# Fitting a nanobody to shikimate kinase, swap by swap

The target is shikimate kinase from the bacterium *Catonella*, an enzyme that adds a phosphate to shikimate on the route to the aromatic amino acids. The binder is a nanobody, a single antibody domain that reaches its target mostly through three loops, CDR1, CDR2 and CDR3.

Nothing here was measured in a laboratory: the structures and the binding outcomes alike are computed predictions.

Target, shikimate kinase: MMKNIVLIGFMGSGKTTIGKSLEEKTDMVFVDTDELIEAYEGCKISEIFADKGEAYFRRLENETLKNLLASTDNKVISTGGGIIINQANIPLLKQLGKVFYLRIKPETVLERLEGDKTRPLLIGEDKLVKVEQLMTDRKELYEMAADKTIDTDGLSVSEIVGKILEDFT

Starting nanobody: QVQLQESGGGLVQAGGSLRLSCAASGSLSDKDLTGWYRQAPGKEREFVAAIYKDGDISYADSVKGRFTISRDNAKNTVYLQMNSLKPEDTAVYYCAVLELLLGRRMYWGQGTQVTVSS

In silico complex, binder last:
Amino acid sequence: MMKNIVLIGFMGSGKTTIGKSLEEKTDMVFVDTDELIEAYEGCKISEIFADKGEAYFRRLENETLKNLLASTDNKVISTGGGIIINQANIPLLKQLGKVFYLRIKPETVLERLEGDKTRPLLIGEDKLVKVEQLMTDRKELYEMAADKTIDTDGLSVSEIVGKILEDFT
Amino acid sequence: QVQLQESGGGLVQAGGSLRLSCAASGSLSDKDLTGWYRQAPGKEREFVAAIYKDGDISYADSVKGRFTISRDNAKNTVYLQMNSLKPEDTAVYYCAVLELLLGRRMYWGQGTQVTVSS
């Protein structure tokens, strides 16, 4: 009945880990839009930005979603963290399947950055404010695209997968 | 969110050299790309050189062997050493960074003019 599971959220929100666990526990096939783009272009995303520019990359994101719409269902689709920057992608995400926003706290993002000893003065209050501002700026777009929001902080992979499957089925 | 400020542009004779600098308001070592682009009057902005997160370096074919990109992470500064300059190198040169973790966008400086006279 449902077409696909679609995962959105910032990089580091657990989309890949959750998506692969869903693949393992179901008959669904995991795909990642960033990996599809890199495979198609034959190079890394940073190289695409360098050589072809941001507008070209946004077009590849859009085309990848259109190609997925034309392909077989029964996928867990992990998307790049910027997939909602081009708002034309939002209706495509909703057409693909049920969209789950894996929401992560700003503090957790900063923990992912804690290994950078070269910038100790930027780790404190000022860096958190910058991360919070970016996340606030993107929050409405993720919420517009999502059918369900899952707050992932403090939950295990199994717990998050269980919530997704309960809601999807 | 990263602020970038270019300097070191100017007027130079063909065959001469210039060194461009780009000071960043934050760390460059964690950026997925730090690079230089240029835009000549009436032309589209084009790639010149970049340093990737893993340390790999790429140059446009038109500048290979003449330009050298380098980065000083302690100073949050990226440089472009431009040797054997040609009139065709005349352009506004822009510093740029790509941040995939949070922003997923290119961030640009204001640019610095380089003019190479014949």

Residues are numbered straight along each chain, not by an antibody scheme.

The site on the kinase mixes greasy and charged surface. Ile45, Phe49, Phe57, Leu113 and Leu134 offer nonpolar contacts, with Ser46 and Ala50 close by. Around them sit the acids Asp34 and Glu54 and the bases Arg58, Arg119, Lys130 and Arg138. In the starting model, the nanobody's CDR3 does most of the work: Leu98, Leu100, Leu101 and Leu102 cover nonpolar surface, while Arg104 and Arg105 pair with Asp34 and Glu54. Leu33 in CDR1 and Tyr52 in CDR2 extend the contact around Ala50.

Each mutant below is compared with the baseline, the best design so far.

## Asp30 to Asn and Leu98 to Met

As a result of swapping Asp30 to Asn and Leu98 to Met, predicted affinity toward the target is lost. The baseline stays as it is.

Asp30, in CDR1, has no steady contact with the kinase in the baseline. Leu98, in CDR3, rests against the target's Ser46 and Phe49. The mutant's predicted pose is too uncertain to show what Asn30 or Met98 touches. Losing Leu98's snug nonpolar contact may matter, but the two swaps came together and can't be separated.

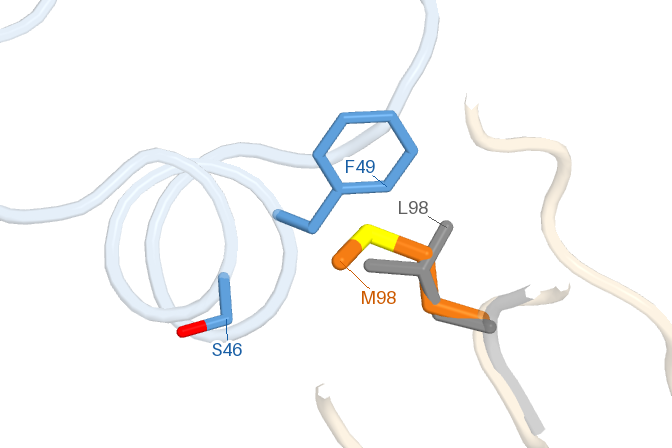
Close-up of Leu98 to Met near the target's Ser46 and Phe49, with the old side chain in gray, the new one in orange and the target's residues in blue. These views use one predicted model apiece and draw its polar contacts as dashes; the discussion ignores those that don't recur across predictions.

## Leu33 to Arg and Gly103 to Ser

Of the two, the baseline and the mutant carrying Arg33 and Ser103, the better predicted binder is the baseline, which is kept.

Leu33 sits in CDR1 and touches the target's Ala50. Gly103 sits in CDR3, where its backbone hydrogen-bonds to Arg138 of the kinase. No trustworthy contacts can be read for either replacement. A plausible reason for the loss is that a charged arginine suits the small, nonpolar Ala50 poorly, though Ser103 could share the blame.

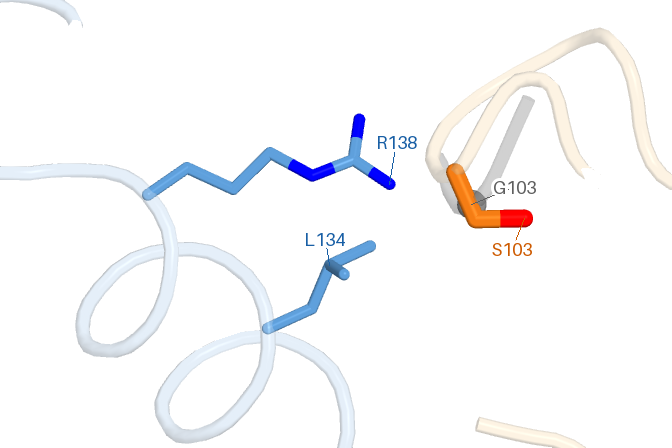
Close-up of Gly103 to Ser beside the target's Leu134 and Arg138.

## Leu33 to Ile

Prediction for Leu33 to Ile: a loss of affinity. The baseline is unchanged.

This swap tests the CDR1 position alone. Leucine and isoleucine are both nonpolar and equal in size, differing only in where the side chain branches. Leu33 touches Ala50 on the target, whereas the pose with Ile33 is too unsure to assign it a contact. Greasiness alone therefore seems not to be enough here; shape probably counts too.

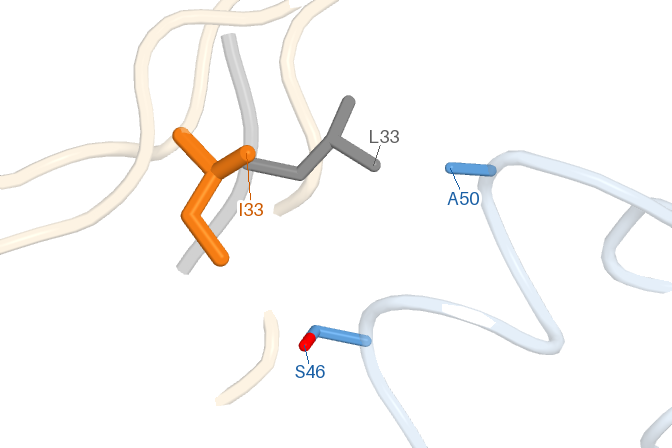
Close-up of Leu33 to Ile by the target's Ser46 and Ala50.

## Tyr52 to Phe and Arg104 to Asn

As a result of swapping Tyr52 to Phe and Arg104 to Asn, affinity toward the target is predicted to be lost, so neither swap is carried forward.

Tyr52, in CDR2, lies against the target's Ser46, Glu47 and Ala50. Arg104, in CDR3, forms a salt bridge with Asp34, touches Gly81 and Gly82, and hydrogen-bonds through its backbone to Arg58. The mutant gives no dependable view of the new contacts. Asparagine is shorter and uncharged, so it can't replace the salt bridge, which may explain part of the loss. How much Phe52 contributes is unknown.

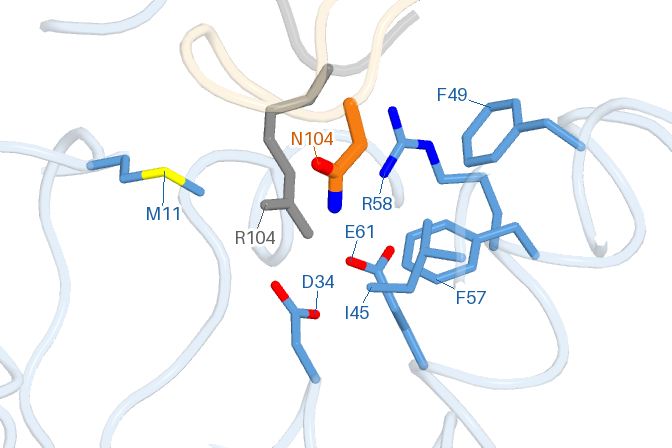
Close-up of Arg104 to Asn among target residues including Asp34, Phe49, Phe57 and Arg58.

## Gly26 to Met and Met106 to Lys

Of the two, the baseline and the mutant with Met26 and Lys106, the baseline is the better binder by prediction, and it stays in place.

Gly26 is a CDR1 residue with no steady contact on the kinase. Met106, near the end of CDR3, touches the target's Phe49, and its backbone hydrogen-bonds to Glu54. The model doesn't settle on a pose that would show what the new side chains do. Lysine puts a positive charge where a nonpolar side chain met an aromatic ring, a likely drawback, but Met26 came along with it.

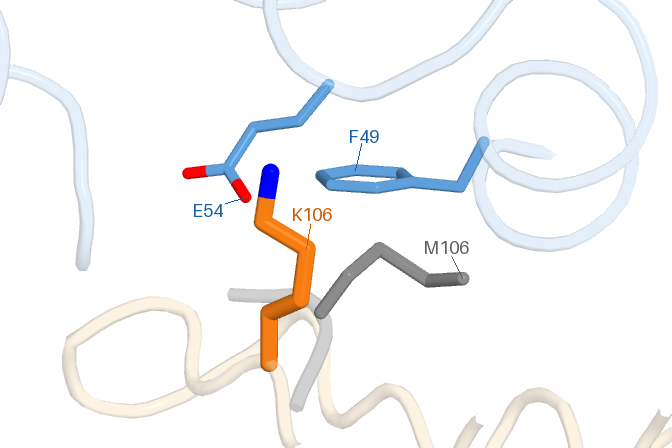
Close-up of Met106 to Lys near the target's Phe49 and Glu54, with the mutant laid onto the earlier design's pose.

## Ser29 to Phe

Prediction for Ser29 to Phe: a gain of affinity. Phe29 is carried forward into the new baseline.

Ser29 sits in CDR1 and has no steady contact with the target. Phe29 reaches Leu113 and Val131 on the kinase. The likely reason is simple: a small polar side chain gives way to a large nonpolar one beside two nonpolar residues, adding contact where there was none.

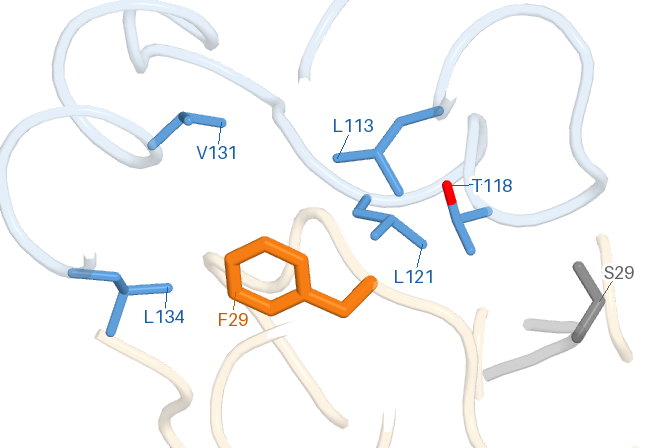
Close-up of Ser29 to Phe around the target's Leu113 and Val131, with the old binder laid onto the new pose.

## Arg105 to Asn

As a result of swapping Arg105 to Asn, a large share of the predicted affinity toward the target is lost. The baseline, with Phe29, remains.

Arg105, in CDR3, pairs with the target's Glu54 in a salt bridge and also lies against it. It does so despite having two positive neighbors on the kinase, Arg58 and Arg138. For Asn105, no contact can be assigned with confidence. Asparagine has no charge to offer Glu54, so losing that pairing probably costs more than easing the crowd of positive charges returns.

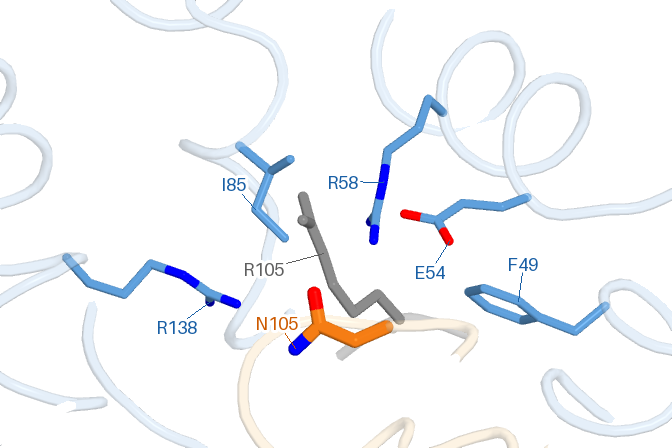
Close-up of Arg105 to Asn by the target's Glu54, Arg58 and Arg138, with the mutant laid onto the earlier design's pose.

## Leu28 to Tyr

Of the two, the baseline and the Tyr28 mutant, neither is clearly the better predicted binder. The baseline is kept.

In the baseline, Leu28 of CDR1 touches the target's Lys127, Lys130 and Val131. Tyr28 keeps both lysines but gives up Val131. The larger aromatic side chain still rests on the lysines, which may roughly offset the missing nonpolar contact.

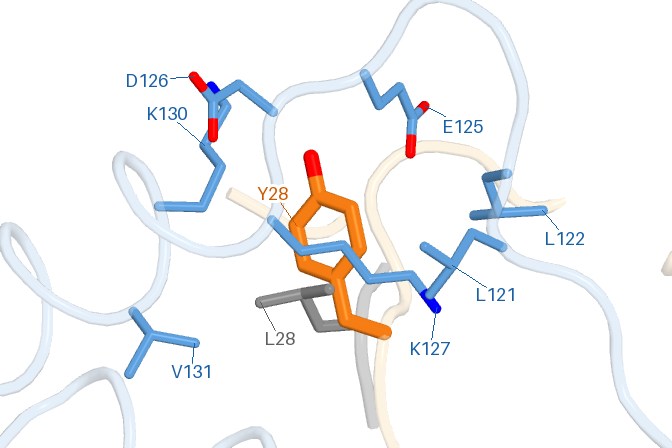
Close-up of Leu28 to Tyr near the target's Lys127, Lys130 and Val131.

## Leu33 to Ile, now alongside Phe29

Prediction for Leu33 to Ile in the new baseline: a large loss of affinity. Leu33 stays.

This is the CDR1 swap seen earlier, now made with Phe29 present. Leu33 still touches the target's Ala50, and again the model gives no firm placement for Ile33. Phe29 doesn't rescue the swap. As before, the branched shape of isoleucine may be what fits badly, since its polarity hardly differs from leucine's.

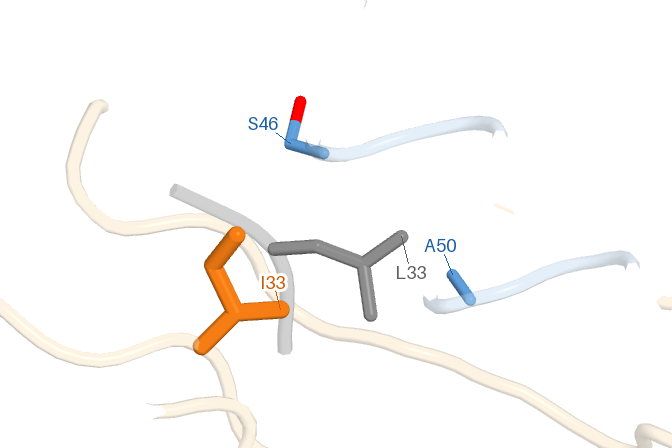
Close-up of Leu33 to Ile in the Phe29 background, by the target's Ser46 and Ala50.

## Leu98 to Lys

As a result of swapping Leu98 to Lys, predicted affinity toward the target drops heavily, and the baseline is left alone.

Leu98, in CDR3, rests on Ser46 and Phe49 of the kinase. With Lys98, the predicted complex is too uncertain to yield a contact. Here the position is tested by itself, and the likely problem is charge: lysine is long enough to reach, but it brings a positive group to a spot where leucine met an aromatic ring.

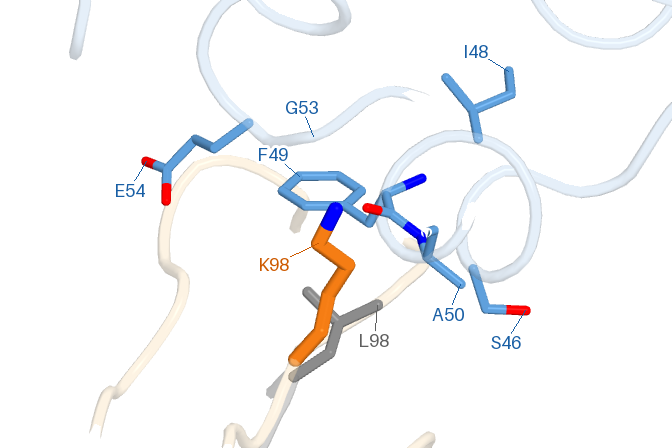
Close-up of Leu98 to Lys near the target's Ser46, Phe49 and Ala50, with the mutant laid onto the earlier design's pose.

## Leu33 to Phe and Gly103 to Thr

Of the two, the baseline and the mutant with Phe33 and Thr103, the better predicted binder is the mutant. Both swaps are carried forward.

In CDR1, Leu33 touches only Ala50 on the target, while Phe33 reaches Ser46, Phe49 and Ala50. In CDR3, the backbone hydrogen bond from position 103 to Arg138 survives the change, and Thr103 adds a contact with Leu134 that glycine lacks. Both residues gain contact through larger side chains, which probably helps, but the pair was tested together and the share of each is unknown.

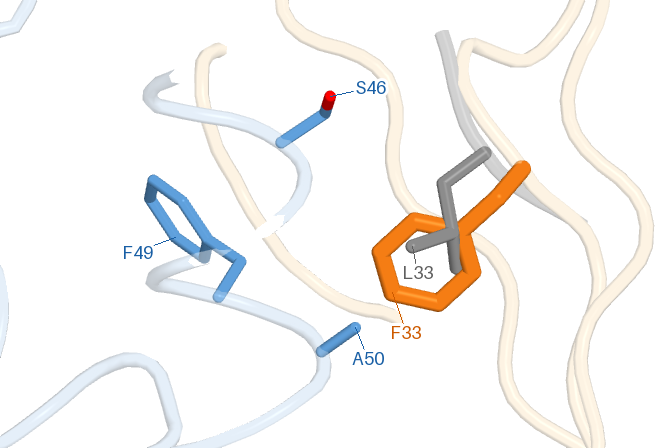
Close-up of Leu33 to Phe against the target's Ser46, Phe49 and Ala50.

## Tyr52 to Ile

Prediction for Tyr52 to Ile: a loss of affinity. The baseline keeps its tyrosine.

Tyr52, in CDR2, touches the target's Ser46, and Ile52 has no steady contact at all. The effect spreads to a neighbor in the binder: Phe33 loses its hold on Ser46 and Phe49. A smaller side chain without an aromatic ring seems unable to fill tyrosine's place, and the contacts around it thin out.

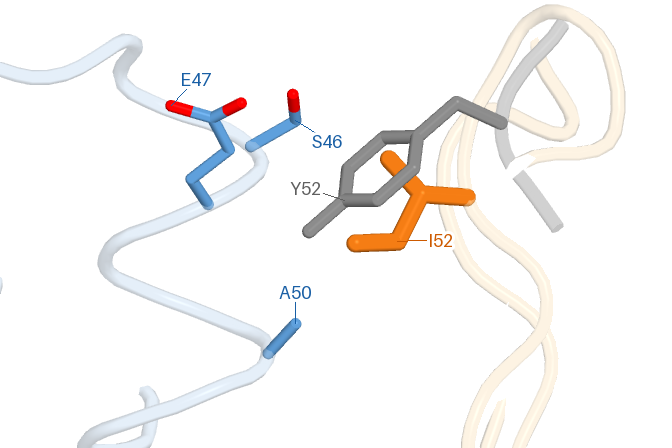
Close-up of Tyr52 to Ile near the target's Ser46, Glu47 and Ala50.

## Arg104 to Tyr

As a result of swapping Arg104 to Tyr, predicted affinity toward the target is gained. Tyr104 joins the baseline.

Arg104, in CDR3, holds Asp34 of the kinase through a salt bridge and touches Gly81 and Gly82. Tyr104 trades the salt bridge for a hydrogen bond to the same Asp34, keeps both glycines, and adds Phe49, Phe57 and Gly80. The backbone hydrogen bond to Arg58 is retained. An aromatic side chain that can also hydrogen-bond likely suits a pocket with two phenylalanines beside an acid.

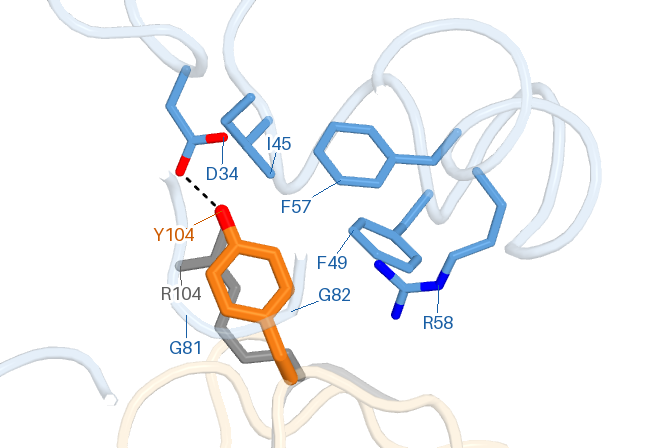
Close-up of Arg104 to Tyr among the target's Asp34, Phe49, Phe57 and Arg58.

## Leu100 to Tyr

Of the two, the baseline and the Tyr100 mutant, the baseline is the better predicted binder, so Leu100 stays.

Leu100, in CDR3, touches the target's Ile45 and Phe49. Tyr100 appears to do more: it also reaches Met11, Asp34 and Phe57, and hydrogen-bonds to Asp34. But Tyr104 loses those same links to Asp34, Phe49 and Phe57, turning instead to Phe10 and the backbone of Met11. The new tyrosine probably competes with the one already there, so its contacts replace more than they add.

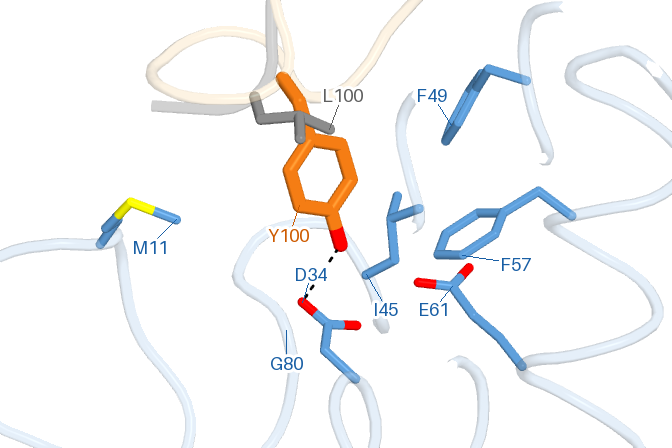
Close-up of Leu100 to Tyr near the target's Asp34, Ile45, Phe49 and Phe57.

## Lys53 to Trp and Ser58 to Lys

Prediction for Lys53 to Trp with Ser58 to Lys: a large loss of affinity. Neither swap is kept.

Both positions are in CDR2. Lys53 lies close to the target's Arg119, positive beside positive, while Ser58 has no steady contact. In the mutant, Trp53 rests on Arg119, Lys58 forms a salt bridge with the target's Asp51, and the binder's Asp32 forms another with Arg119. Against that, Tyr52 loses Glu47 and Tyr104 loses Phe49. On paper the gains look substantial, so the contacts don't explain the size of the loss.

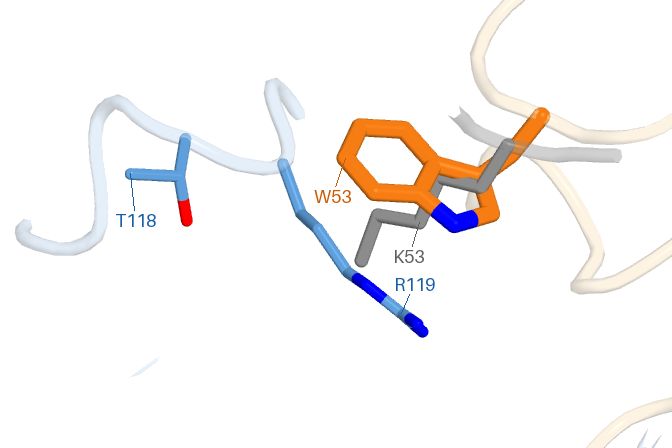
Close-up of Lys53 to Trp, from the mutant that also carries Lys58, near the target's Thr118 and Arg119.

## Lys53 to Trp

As a result of swapping Lys53 to Trp alone, predicted affinity toward the target is again largely lost. The baseline is retained.

Without Lys58, Trp53 touches the target's Thr118, Arg119 and Pro120, and Tyr104 still loses Phe49. Tryptophan at this CDR2 position is therefore enough for a large predicted loss by itself. Why is less clear: it removes a like-charge clash and gains contact, and one lost contact elsewhere seems a thin explanation.

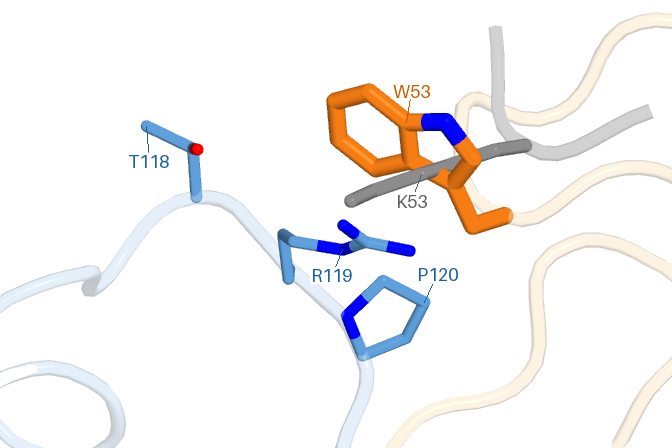
Close-up of Lys53 to Trp as a lone swap, beside the target's Thr118, Arg119 and Pro120.

## Leu98 to Val and Met106 to Arg

Of the two, the baseline and the mutant with Val98 and Arg106, the better binder is predicted to be the baseline, by a wide margin. It stands.

Both CDR3 residues touch the target's Phe49 in the baseline; Leu98 also meets Ser46, and the backbone of Met106 hydrogen-bonds to Glu54. The mutant's pose is too doubtful to show any replacement contacts. Valine is shorter than leucine, and arginine brings charge to a nonpolar contact, so either could weaken the grip on Phe49. The test can't apportion the damage.

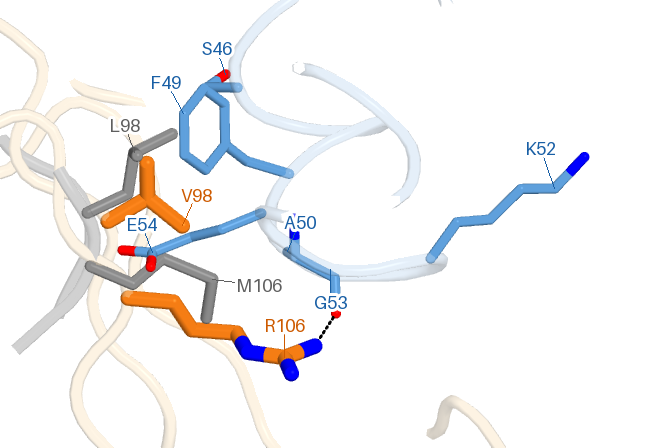
Close-up of Leu98 to Val and Met106 to Arg around the target's Ser46, Phe49 and Glu54.

## Phe29 to Tyr and Tyr52 to Pro

Prediction for Phe29 to Tyr with Tyr52 to Pro: a large loss of affinity. The baseline holds.

In CDR1, Tyr29 keeps Phe29's contact with the target's Leu113 and adds a hydrogen bond to that residue's backbone. In CDR2, Pro52 has no steady contact, whereas Tyr52 touches Ser46 and Glu47. Phe33 also loses Phe49. The visible losses lie around position 52, where proline lacks tyrosine's reach and aromatic ring, but the paired test doesn't clear Tyr29.

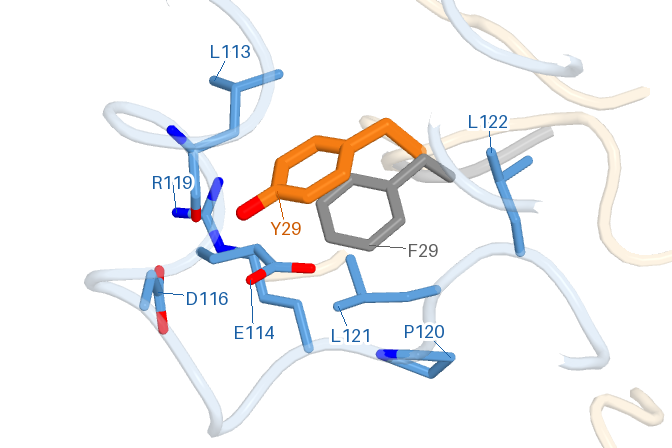
Close-up of Phe29 to Tyr near the target's Leu113, Arg119 and Pro120.

## The best design

The overall best is the baseline that emerged from Arg104 to Tyr. It differs from the start at four positions, Phe29, Phe33, Thr103 and Tyr104, and its predicted gain in affinity over the start is large. The model is confident in this interface.

Final nanobody: QVQLQESGGGLVQAGGSLRLSCAASGSLFDKDFTGWYRQAPGKEREFVAAIYKDGDISYADSVKGRFTISRDNAKNTVYLQMNSLKPEDTAVYYCAVLELLLTYRMYWGQGTQVTVSS

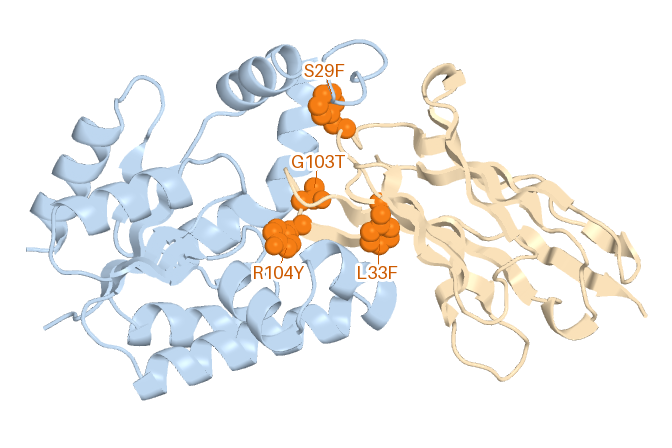
The whole final complex, with the target in pale blue, the binder in pale orange and the side chains that differ from the start as orange spheres.

## What this target wants from a binder

The predictions favor a binder that covers the kinase's nonpolar patch with well-fitted side chains and meets its acids with a few polar ones.

The center of the patch is the target's Phe49. Leu98, Leu100 and Met106 of the binder all touch it, and the predictions favor leaving them nonpolar. Lysine at position 98 is costly by itself. Positive charge at 106 appears only in losing pairs, so that warning is softer. At position 100, even a tyrosine with more contacts of its own does worse, apparently by displacing Tyr104.

Aromatic side chains do well at the edges. Phe29 covers Leu113. Phe33 spans Ser46, Phe49 and Ala50, though its gain came together with Thr103; isoleucine at 33 loses both times. Tyr52 supports this region, and isoleucine there is predicted to weaken binding. Phenylalanine and proline at 52 were tried only alongside other swaps.

The target's acids want partners. Arg105 answers Glu54, and losing its charge is expected to be expensive. Asp34 accepts either a salt bridge from arginine or a hydrogen bond from tyrosine at 104, with tyrosine favored because it also covers Phe49 and Phe57.

Two cautions remain. Tryptophan at position 53 is best avoided, even though its contacts don't show why. And a longer list of contacts is no guarantee: the predictions favor new side chains that leave their neighbors' contacts in place.